Designing a minibinder against a Kribbella neocarzinostatin family protein

The binder covered a surface made mostly of loops on a neocarzinostatin family protein from Kribbella. A hydrophobic patch of proline, isoleucine, phenylalanine and leucine lay there near a polar stretch of serine and threonine. All structures and binding effects described here were computed, not measured.

Target sequence, possibly one domain of the protein: MRFRTPALSALAAAAVVAAGITPAYAATGTGSITFQSTTCAFTLNYAGGPPPAAVDLQSFVLDSSCSAAGTGSGQLTFGPGDQATLTGTVSVTRPISCTYSAALKGTYSGNAVTFPTQAVPKKSGSFLCPNPANIAISLNL

Starting 85-residue minibinder: NTKKEVLRDLKKFRKFIEEGGDLNSEEYKFYIKRLKKAEKKLKKSIDGEKFKEVKLVLEAIMNSKNRNFIFDRLSMVIDYLEKIV

A model of the two together, with the target as the first chain:
């Protein structure tokens, strides 16, 4: 039978979506980070979601106008009501290197997630790195 | 002493930035000149490994016209100097 059901793969993908199981896709989003008094826009790569399903934050790119390099990863998780949590690490070079371990508490609405300014302890880096640093983050997934 | 003089100059520059001082003014050029002198003074006054990083931060300040960038980097050096003077 040459007419076996290749559409079964399409139905399985549709069934996954219909059953509320979100396929794992690499996706892009946007955001901003405020570090101390400096705010930078960024784009990010992520998998999972939409909220309230957990989101795996894979990488980000700071806007070129920030004159900085950054790396980081983490996880967004969502609790009762509109509660959001971000756990992970972020490293920034501007021009000295600073690494922070984050456990931020915030809120979400749809695909928008907001973490107001919070004190984040330094994990590693230069003696000139602020410890703690004041960090705020907003995301649009 | 030399570290206290540098600290005073950095705090004055940070205040100028915080108050919205004109980055095209003669007063701004004066603070940049003081920052260059501060770099030379600190080269002689602090540990060489620490100076390498302080120098990078001071030069980043000199090459920026972003107020918040300048403010945050001045604060890094001020906080360090306050610990050692």
């Amino acid at each position: 039978m040459r007419f076996r059901t290749p559409a079964l793969s399409a139905l399985a993908a549709a069934a996954v979506v219909a059953a509320g199981i979100t396929p794992a896709y690499a996706a892009t989003g946007t955001g901003s980070i405020t570090f101390q008094s400096t705010t930078c826009a960024f784009t990010l790569n992520y998998a999972g979601g939409p909220p309230p399903a957990a989101v795996d934050l894979q990488s980000f790119v700071l806007d070129s106008s920030c004159s900085a390099a950054g790396t980081g990863s983490g996880q967004l998780t969502f609790g009762p009501g509109d509660q959001a949590t971000l756990t992970g690490t972020v490293s920034v070079t501007r021009p000295i290197s600073c690494t922070y371990s984050a456990a931020l508490k915030g809120t979400y609405s749809g695909n928008a997630v907001t973490f107001p300014t919070q004190a984040v302890p330094k994990k590693s880096g230069s003696f000139l790195c602020p410890n703690p640093a004041n960090i705020a983050i907003s995301l649009n997934l | 002493n030399t570290k206290k003089e540098v600290l005073r100059d950095l705090k004055k520059f940070r205040k100028f930035i915080e108050e919205g001082g004109d980055l095209n003014s003669e007063e701004y050029k004066f603070y940049i000149k003081r920052l260059k002198k501060a770099e030379k003074k600190l080269k002689k006054s602090i540990d060489g490994e620490k100076f390498k990083e302080v120098k990078l931060v001071l030069e980043a300040i000199m090459n920026s016209k972003n107020r918040n960038f300048i403010f945050d980097r001045l604060s890094m050096v001020i906080d360090y100097l306050e610990k050692i003077v």

From the binder's third helix, K50, E53 and V54 lay against target F127, V57 against target I96, and A60 against target P95. Binder E53 also hydrogen-bonded to target S126. From the fourth helix, N68 and D72 engaged the target's S37/T38 stretch, R73 met target R94, M76 touched target I96, and Y80 covered target F127 and L128. Each trial added mutations to the best design so far, called the parent, and was compared with it.

Trial 1, E53Y/L56Y, was predicted to be very damaging. In the third helix, the binder lost the glutamate that bonded to target S126 and a leucine that grazed target P95. The variant could not be placed reliably on the target, so crowding by the tyrosine rings was only a possible explanation.

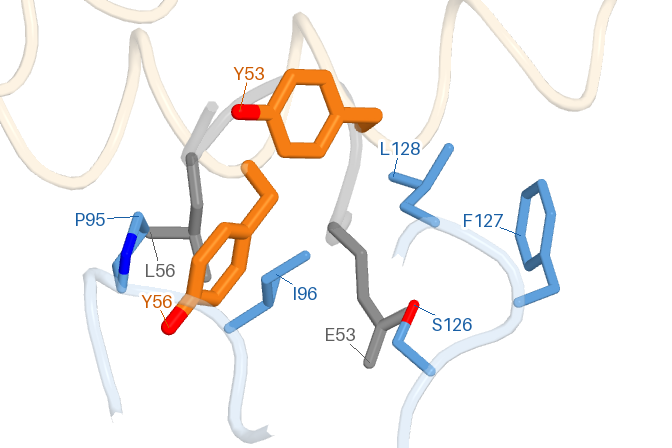
E53Y/L56Y near target P95, I96 and S126 to L128, with old side chains gray, new ones orange and target residues blue. Here and below, any dashes link polar atoms that lie close in one sampled model; the text follows the consensus of the predictions, so the two can differ.

In trial 2, E18K/Y31H left predicted binding essentially unchanged. These positions, in the binder's first and second helices, had no lasting contact with the target before or after, which probably explained why even a charge reversal mattered little. The parent was retained.

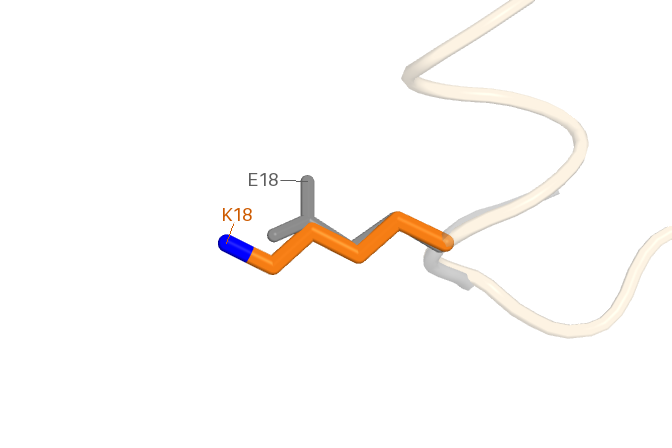
E18K, with no target residue close enough to be drawn.

K50R/E53R/Y80M, in trial 3, made predicted binding much weaker. All three original binder residues had rested on target F127, so the mutations disturbed the surroundings of that ring from both helices at once. No dependable bound structure emerged to show which mattered most.

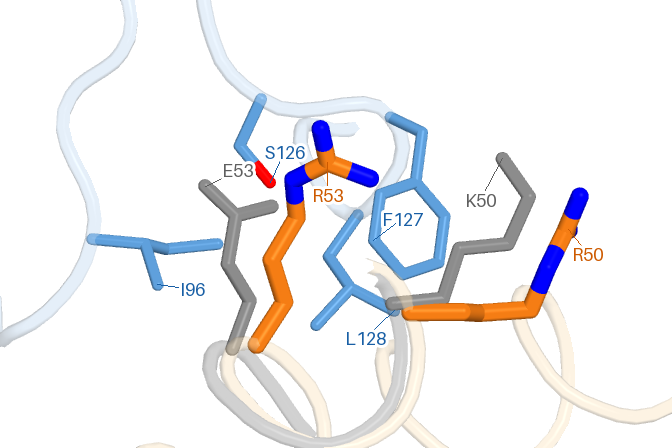
E53R and K50R near target I96 and S126 to L128, with the variant laid onto the earlier design's pose.

Trial 4 introduced E53T/V57I/M76I, and predicted binding was greatly reduced. Binder V57 and M76 had both packed against target I96. Isoleucine kept them hydrophobic but changed their shape, while threonine shortened the reach toward target S126. Either might have spoiled the fit, but the binding arrangement was too uncertain to tell.

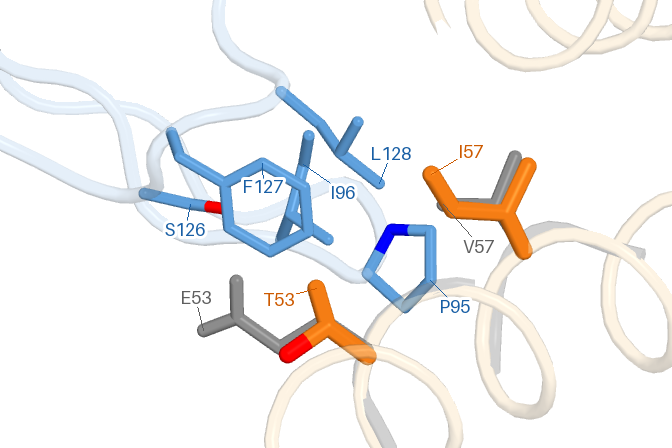
E53T and V57I near target P95, I96 and S126 to L128.

With E53K/L56H/N68E in trial 5, predicted binding was far weaker. The mutations reversed the binder's charge beside target S126, put a polar ring near target P95, and replaced the asparagine bonded to the backbone of target S37. The model again found no convincing placement, leaving the cause unresolved.

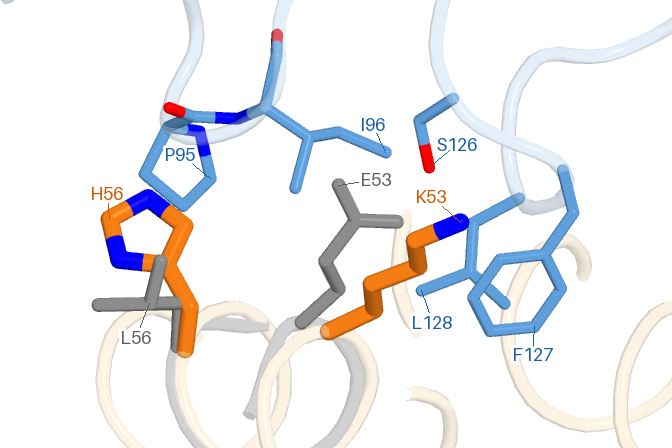
E53K and L56H near target P95, I96 and S126 to L128, with the variant laid onto the earlier design's pose.

Trial 6, L56I/F69H/Y80R, was predicted to be highly damaging. The new contacts did not explain this: binder I56 packed on target P95 and I96, H69 on target T38 and C66, and R80 bonded to the backbone of target F127. However, binder R73 lost its bond to the backbone of target R94, and placing a charge against hydrophobic target F127 and L128 may have been costly.

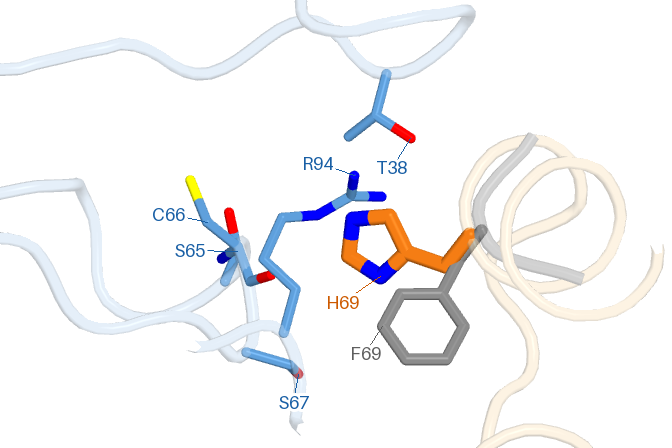
F69H near target T38, S65, C66, S67 and R94.

In trial 7, E53Q/R73K improved predicted binding. Binder Q53 kept the hydrogen bond to target S126 and the packing on F127, so these did not require a negative charge. Binder K73 still bonded to the backbone of target R94, but no longer pressed its charge close to that arginine, plausibly easing repulsion. The backbone of binder N68 also gained bonds to target S37 and T38. The double mutant became the parent.

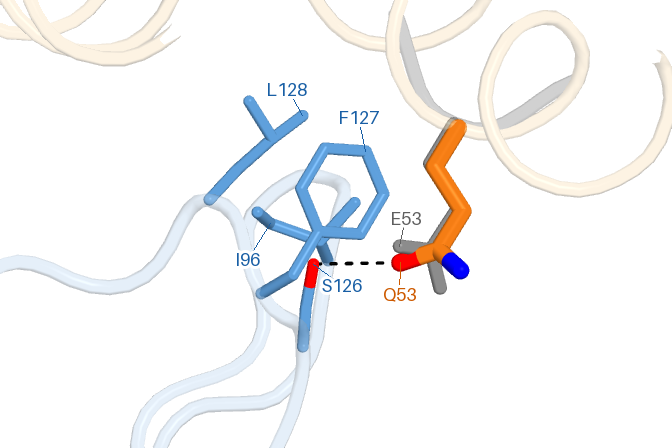
E53Q near target I96 and S126 to L128.

N68I/Y80F, tested in trial 8, sharply reduced predicted binding. Binder F80 covered target F127 and L128 as tyrosine had. Binder I68, however, merely touched target T38, without the asparagine's hydrogen bonds, and binder D72 lost its bond to the backbone of target S37. This suggested that a hydrophobic side chain suited the polar stretch poorly.

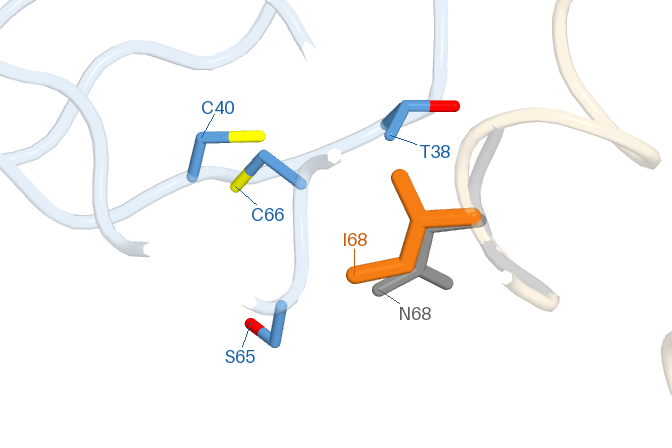
N68I near target T38, C40, S65 and C66, with the old binder laid onto the new pose.

Trial 9, V54K/M76Q, gave much weaker predicted binding. Binder V54 had packed on target L128, and M76 on target I96. Charged or polar groups pay a price for shedding water against such hydrophobic partners, a reasonable explanation although no trustworthy complex was obtained.

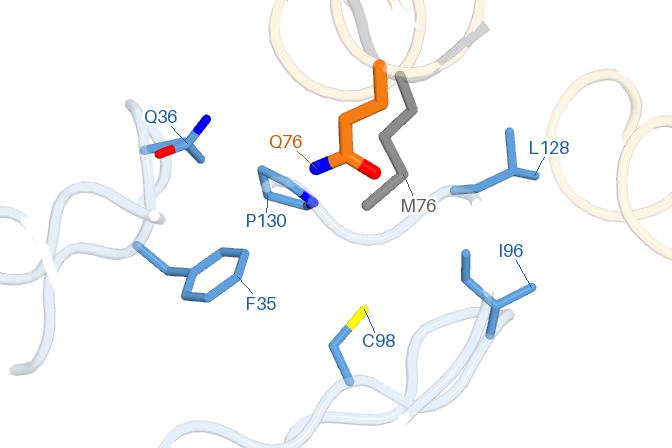
M76Q near target F35, Q36, I96, C98, L128 and P130, with the variant laid onto the earlier design's pose.

In trial 10, L35I/D72N/Y80V was predicted to be severely damaging. Binder position 35 lay off the interface, and V80 still reached target F127 and L128. Binder D72 had bonded to the backbone and side chains of target S37 and T38, whereas N72 bonded only to T38, and binder N68 lost its hold on target S37. A carboxylate accepts hydrogen bonds at both oxygens, so the amide was probably an incomplete substitute.

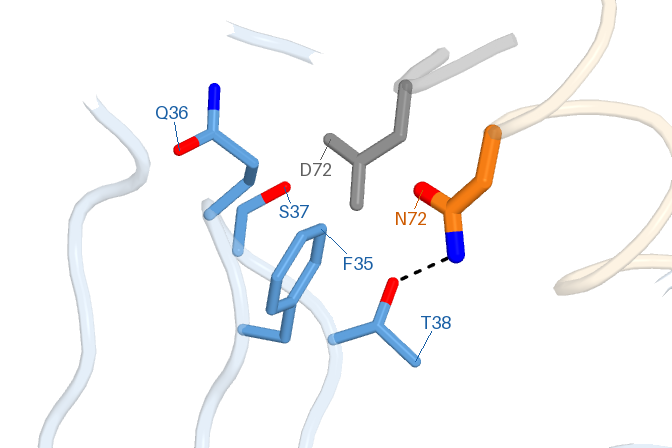
D72N near target F35, Q36, S37 and T38.

Trial 11, E5K/R34L/K73Q, was predicted to be advantageous. Binder positions 5 and 34 stayed away from the target. Binder Q73 gave up the bond to the backbone of target R94 and settled on P95, while binder M76 gained packing on target L128 and P130. Removing a positive charge near the target arginine may have helped, though the distant mutations could also have contributed. All three were carried forward.

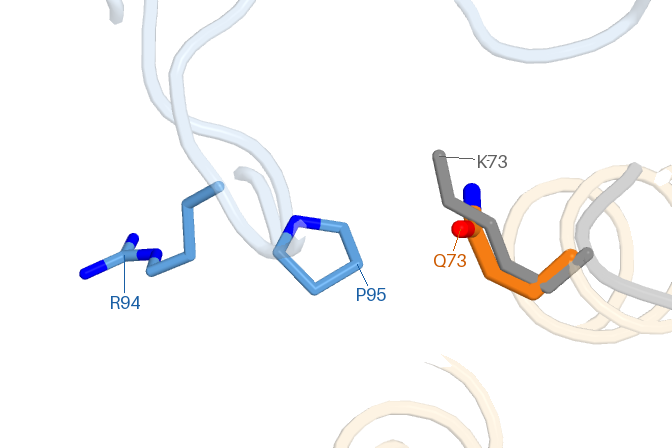
K73Q near target R94 and P95.

Predicted binding was stronger with Q53D/N66D in trial 12. In the parent, binder Q53 had by then kept only its packing on target F127. The shorter D53 restored the hydrogen bond to target S126 and lay against I96. Binder D66, in the loop before the fourth helix, only brushed target T38 and S67, while binder F69 gained packing on target T38. The restored bond was a plausible source of the gain, and both mutations entered the parent.

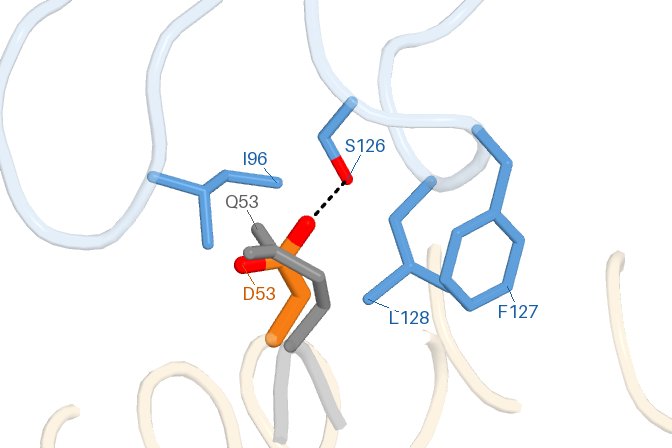
Q53D near target I96 and S126 to L128.

Trial 13, V54Y/V57L/N68T, markedly reduced predicted binding. Binder L57 reached more of the hydrophobic patch, but Y54 hardly touched target L128, which valine had packed against. Binder T68 shifted its backbone bond from target S37 to T38, binder F69 lost T38, and binder S64 lost its bond to target S67. The larger side chains may have shifted how the binder sat.

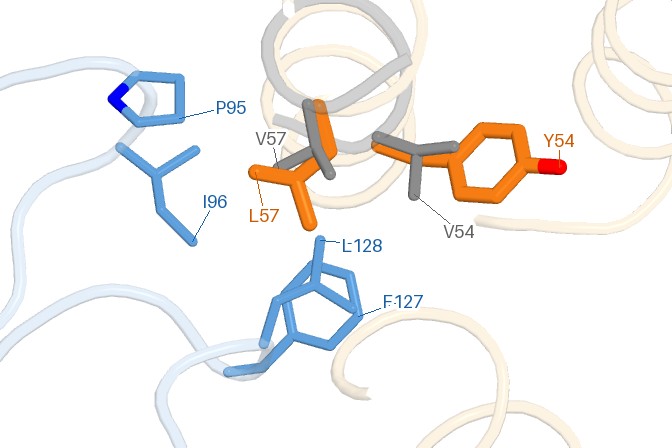
V57L and V54Y near target P95, I96, F127 and L128.

A60Q/D72L, in trial 14, was predicted to be very damaging. Binder Q60 still met target P95. Binder L72 packed on target F35 and Q36, but its side chain could form none of the aspartate's hydrogen bonds to target S37 and T38. As in trial 10, losing that network seemed the likeliest cause.

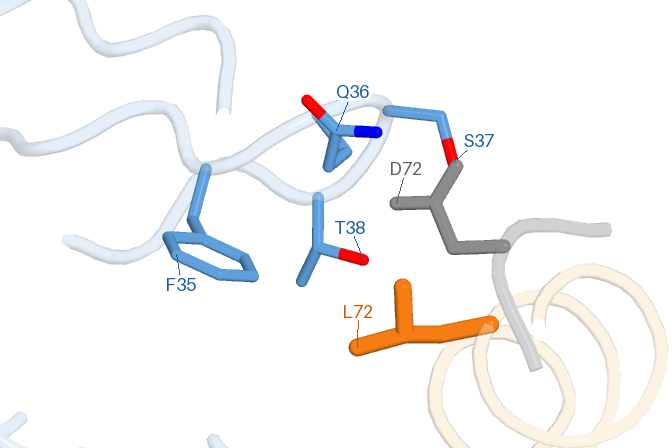
D72L near target F35, Q36, S37 and T38.

In trial 15, D53L/A60W made predicted binding far weaker. Binder L53 packed on target I96 and F127 without bonding to S126, and the bulky W60 spread over target R94 and P95. Binder S64 and N68 lost their bonds to target S67 and S37, respectively. The added hydrophobic contact apparently failed to repay the lost polar interactions.

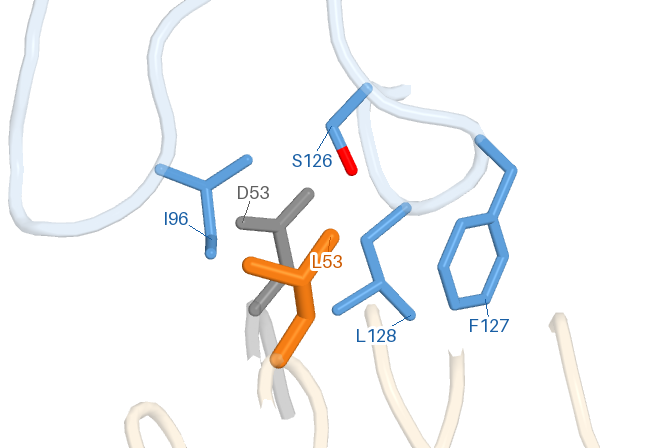
D53L near target I96 and S126 to L128.

Trial 16, L56Y/F69T, reduced predicted binding. Binder L56 had packed on target I96, which tyrosine only skimmed. Binder F69 had nestled among target T38, S67, A68 and P95, and the small threonine gave up nearly all of that contact. A new salt bridge between binder D72 and target R94 evidently did not compensate.

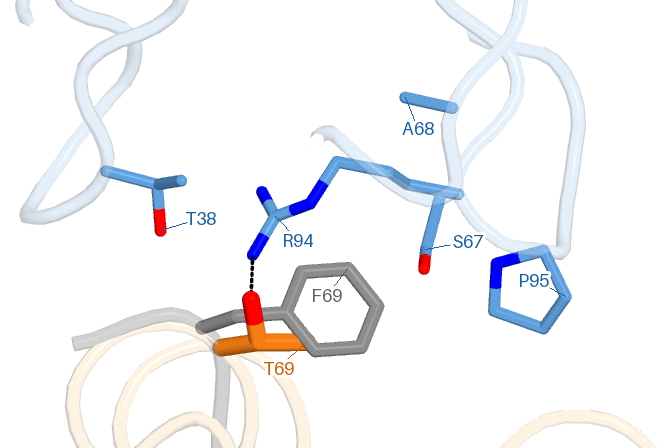
F69T near target T38, S67, A68, R94 and P95.

With K50H/F69Y in trial 17, predicted binding was greatly reduced. Binder H50 stayed on target F127, but Y69 left the phenylalanine's site for target R94, and the backbone bond to target T38 disappeared. The site may have had no room for an added hydroxyl, although the histidine's share of the loss was unknown.

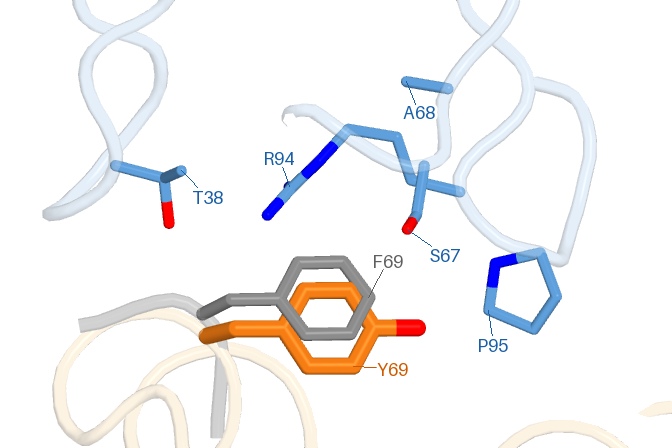
F69Y near target T38, S67, A68, R94 and P95.

Trial 18, N68D/Y80F, was predicted to be tolerated, with no clear gain, and the parent stayed. Binder D68 remained against target S37, though without the backbone bond, and F80 still covered target F127 and L128. The tyrosine hydroxyl therefore seemed dispensable, pointing to N68I as the likelier cause of the loss in trial 8, albeit on a different parent.

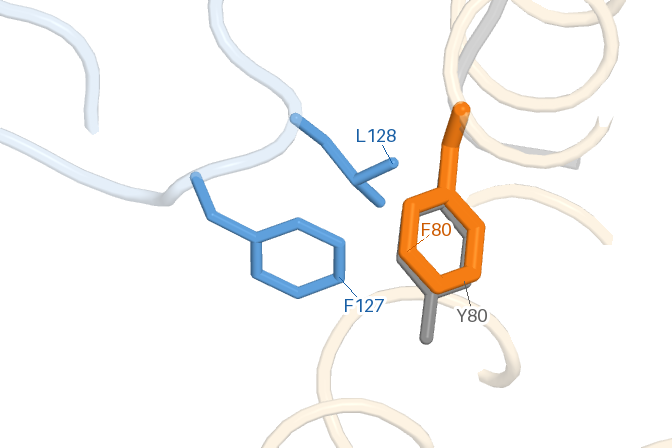
Y80F near target F127 and L128.

In trial 19, A60G/M76L left predicted binding about the same, and was not adopted. Binder G60 lost contact with target P95, while L76 kept target P130 but not I96 or L128. The contacts did not explain why these losses cost so little, though leucine did preserve hydrophobic character.

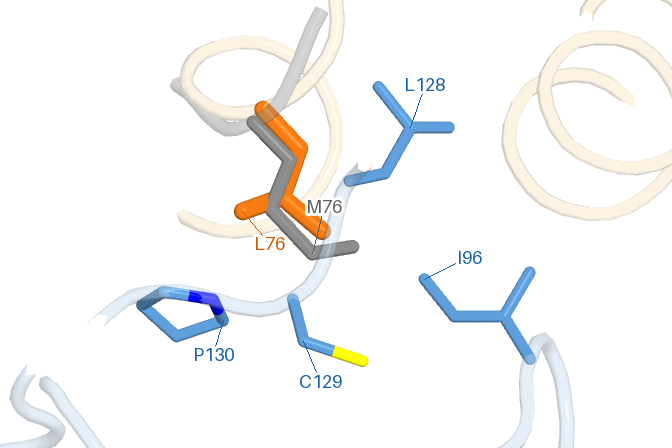
M76L near target I96, L128, C129 and P130.

The best design was that of trial 12, carrying E5K/R34L/E53D/N66D/R73Q relative to the start. Its predicted binding was much stronger than the starting design's, and its interface was modelled with confidence.

Final sequence: NTKKKVLRDLKKFRKFIEEGGDLNSEEYKFYIKLLKKAEKKLKKSIDGEKFKDVKLVLEAIMNSKDRNFIFDQLSMVIDYLEKIV

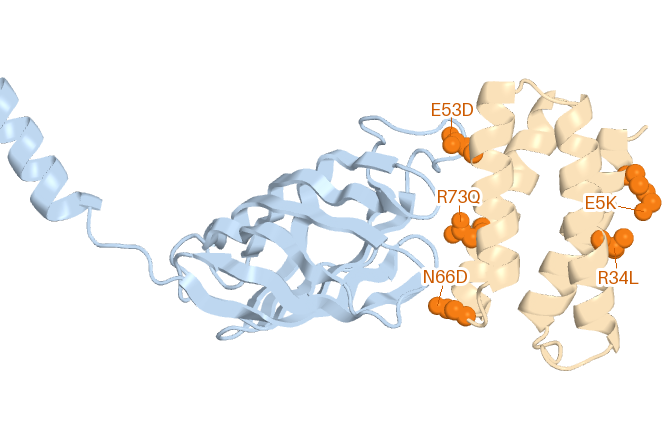
The whole final complex, with the target pale blue, the binder pale orange and side chains that differ from the start as orange spheres.

Because mutations came in groups, the preferences at single positions remained inferences. On the polar side, the predictions favored binder D72 for bonding to target S37 and T38, supported by asparagine or aspartate at binder position 68 and by S64 bonding to target S67. They favored phenylalanine at binder position 69, among target T38, S67, A68 and P95, and neutral glutamine at position 73, near target R94. At binder position 53, they favored aspartate or glutamine within reach of target S126.

Over the target's P95, I96, F127, L128 and P130, the predictions favored modest hydrophobic side chains at binder positions 54, 56 and 57, a small residue at 60, methionine or leucine at 76, and tyrosine or phenylalanine at 80, with binder K50 resting on target F127. They argued against extra bulk along the third helix, buried charge on the hydrophobic patch, positive charge beside target R94, and trading the hydrogen bonds to target S37, T38 or S126 for more hydrophobic contact.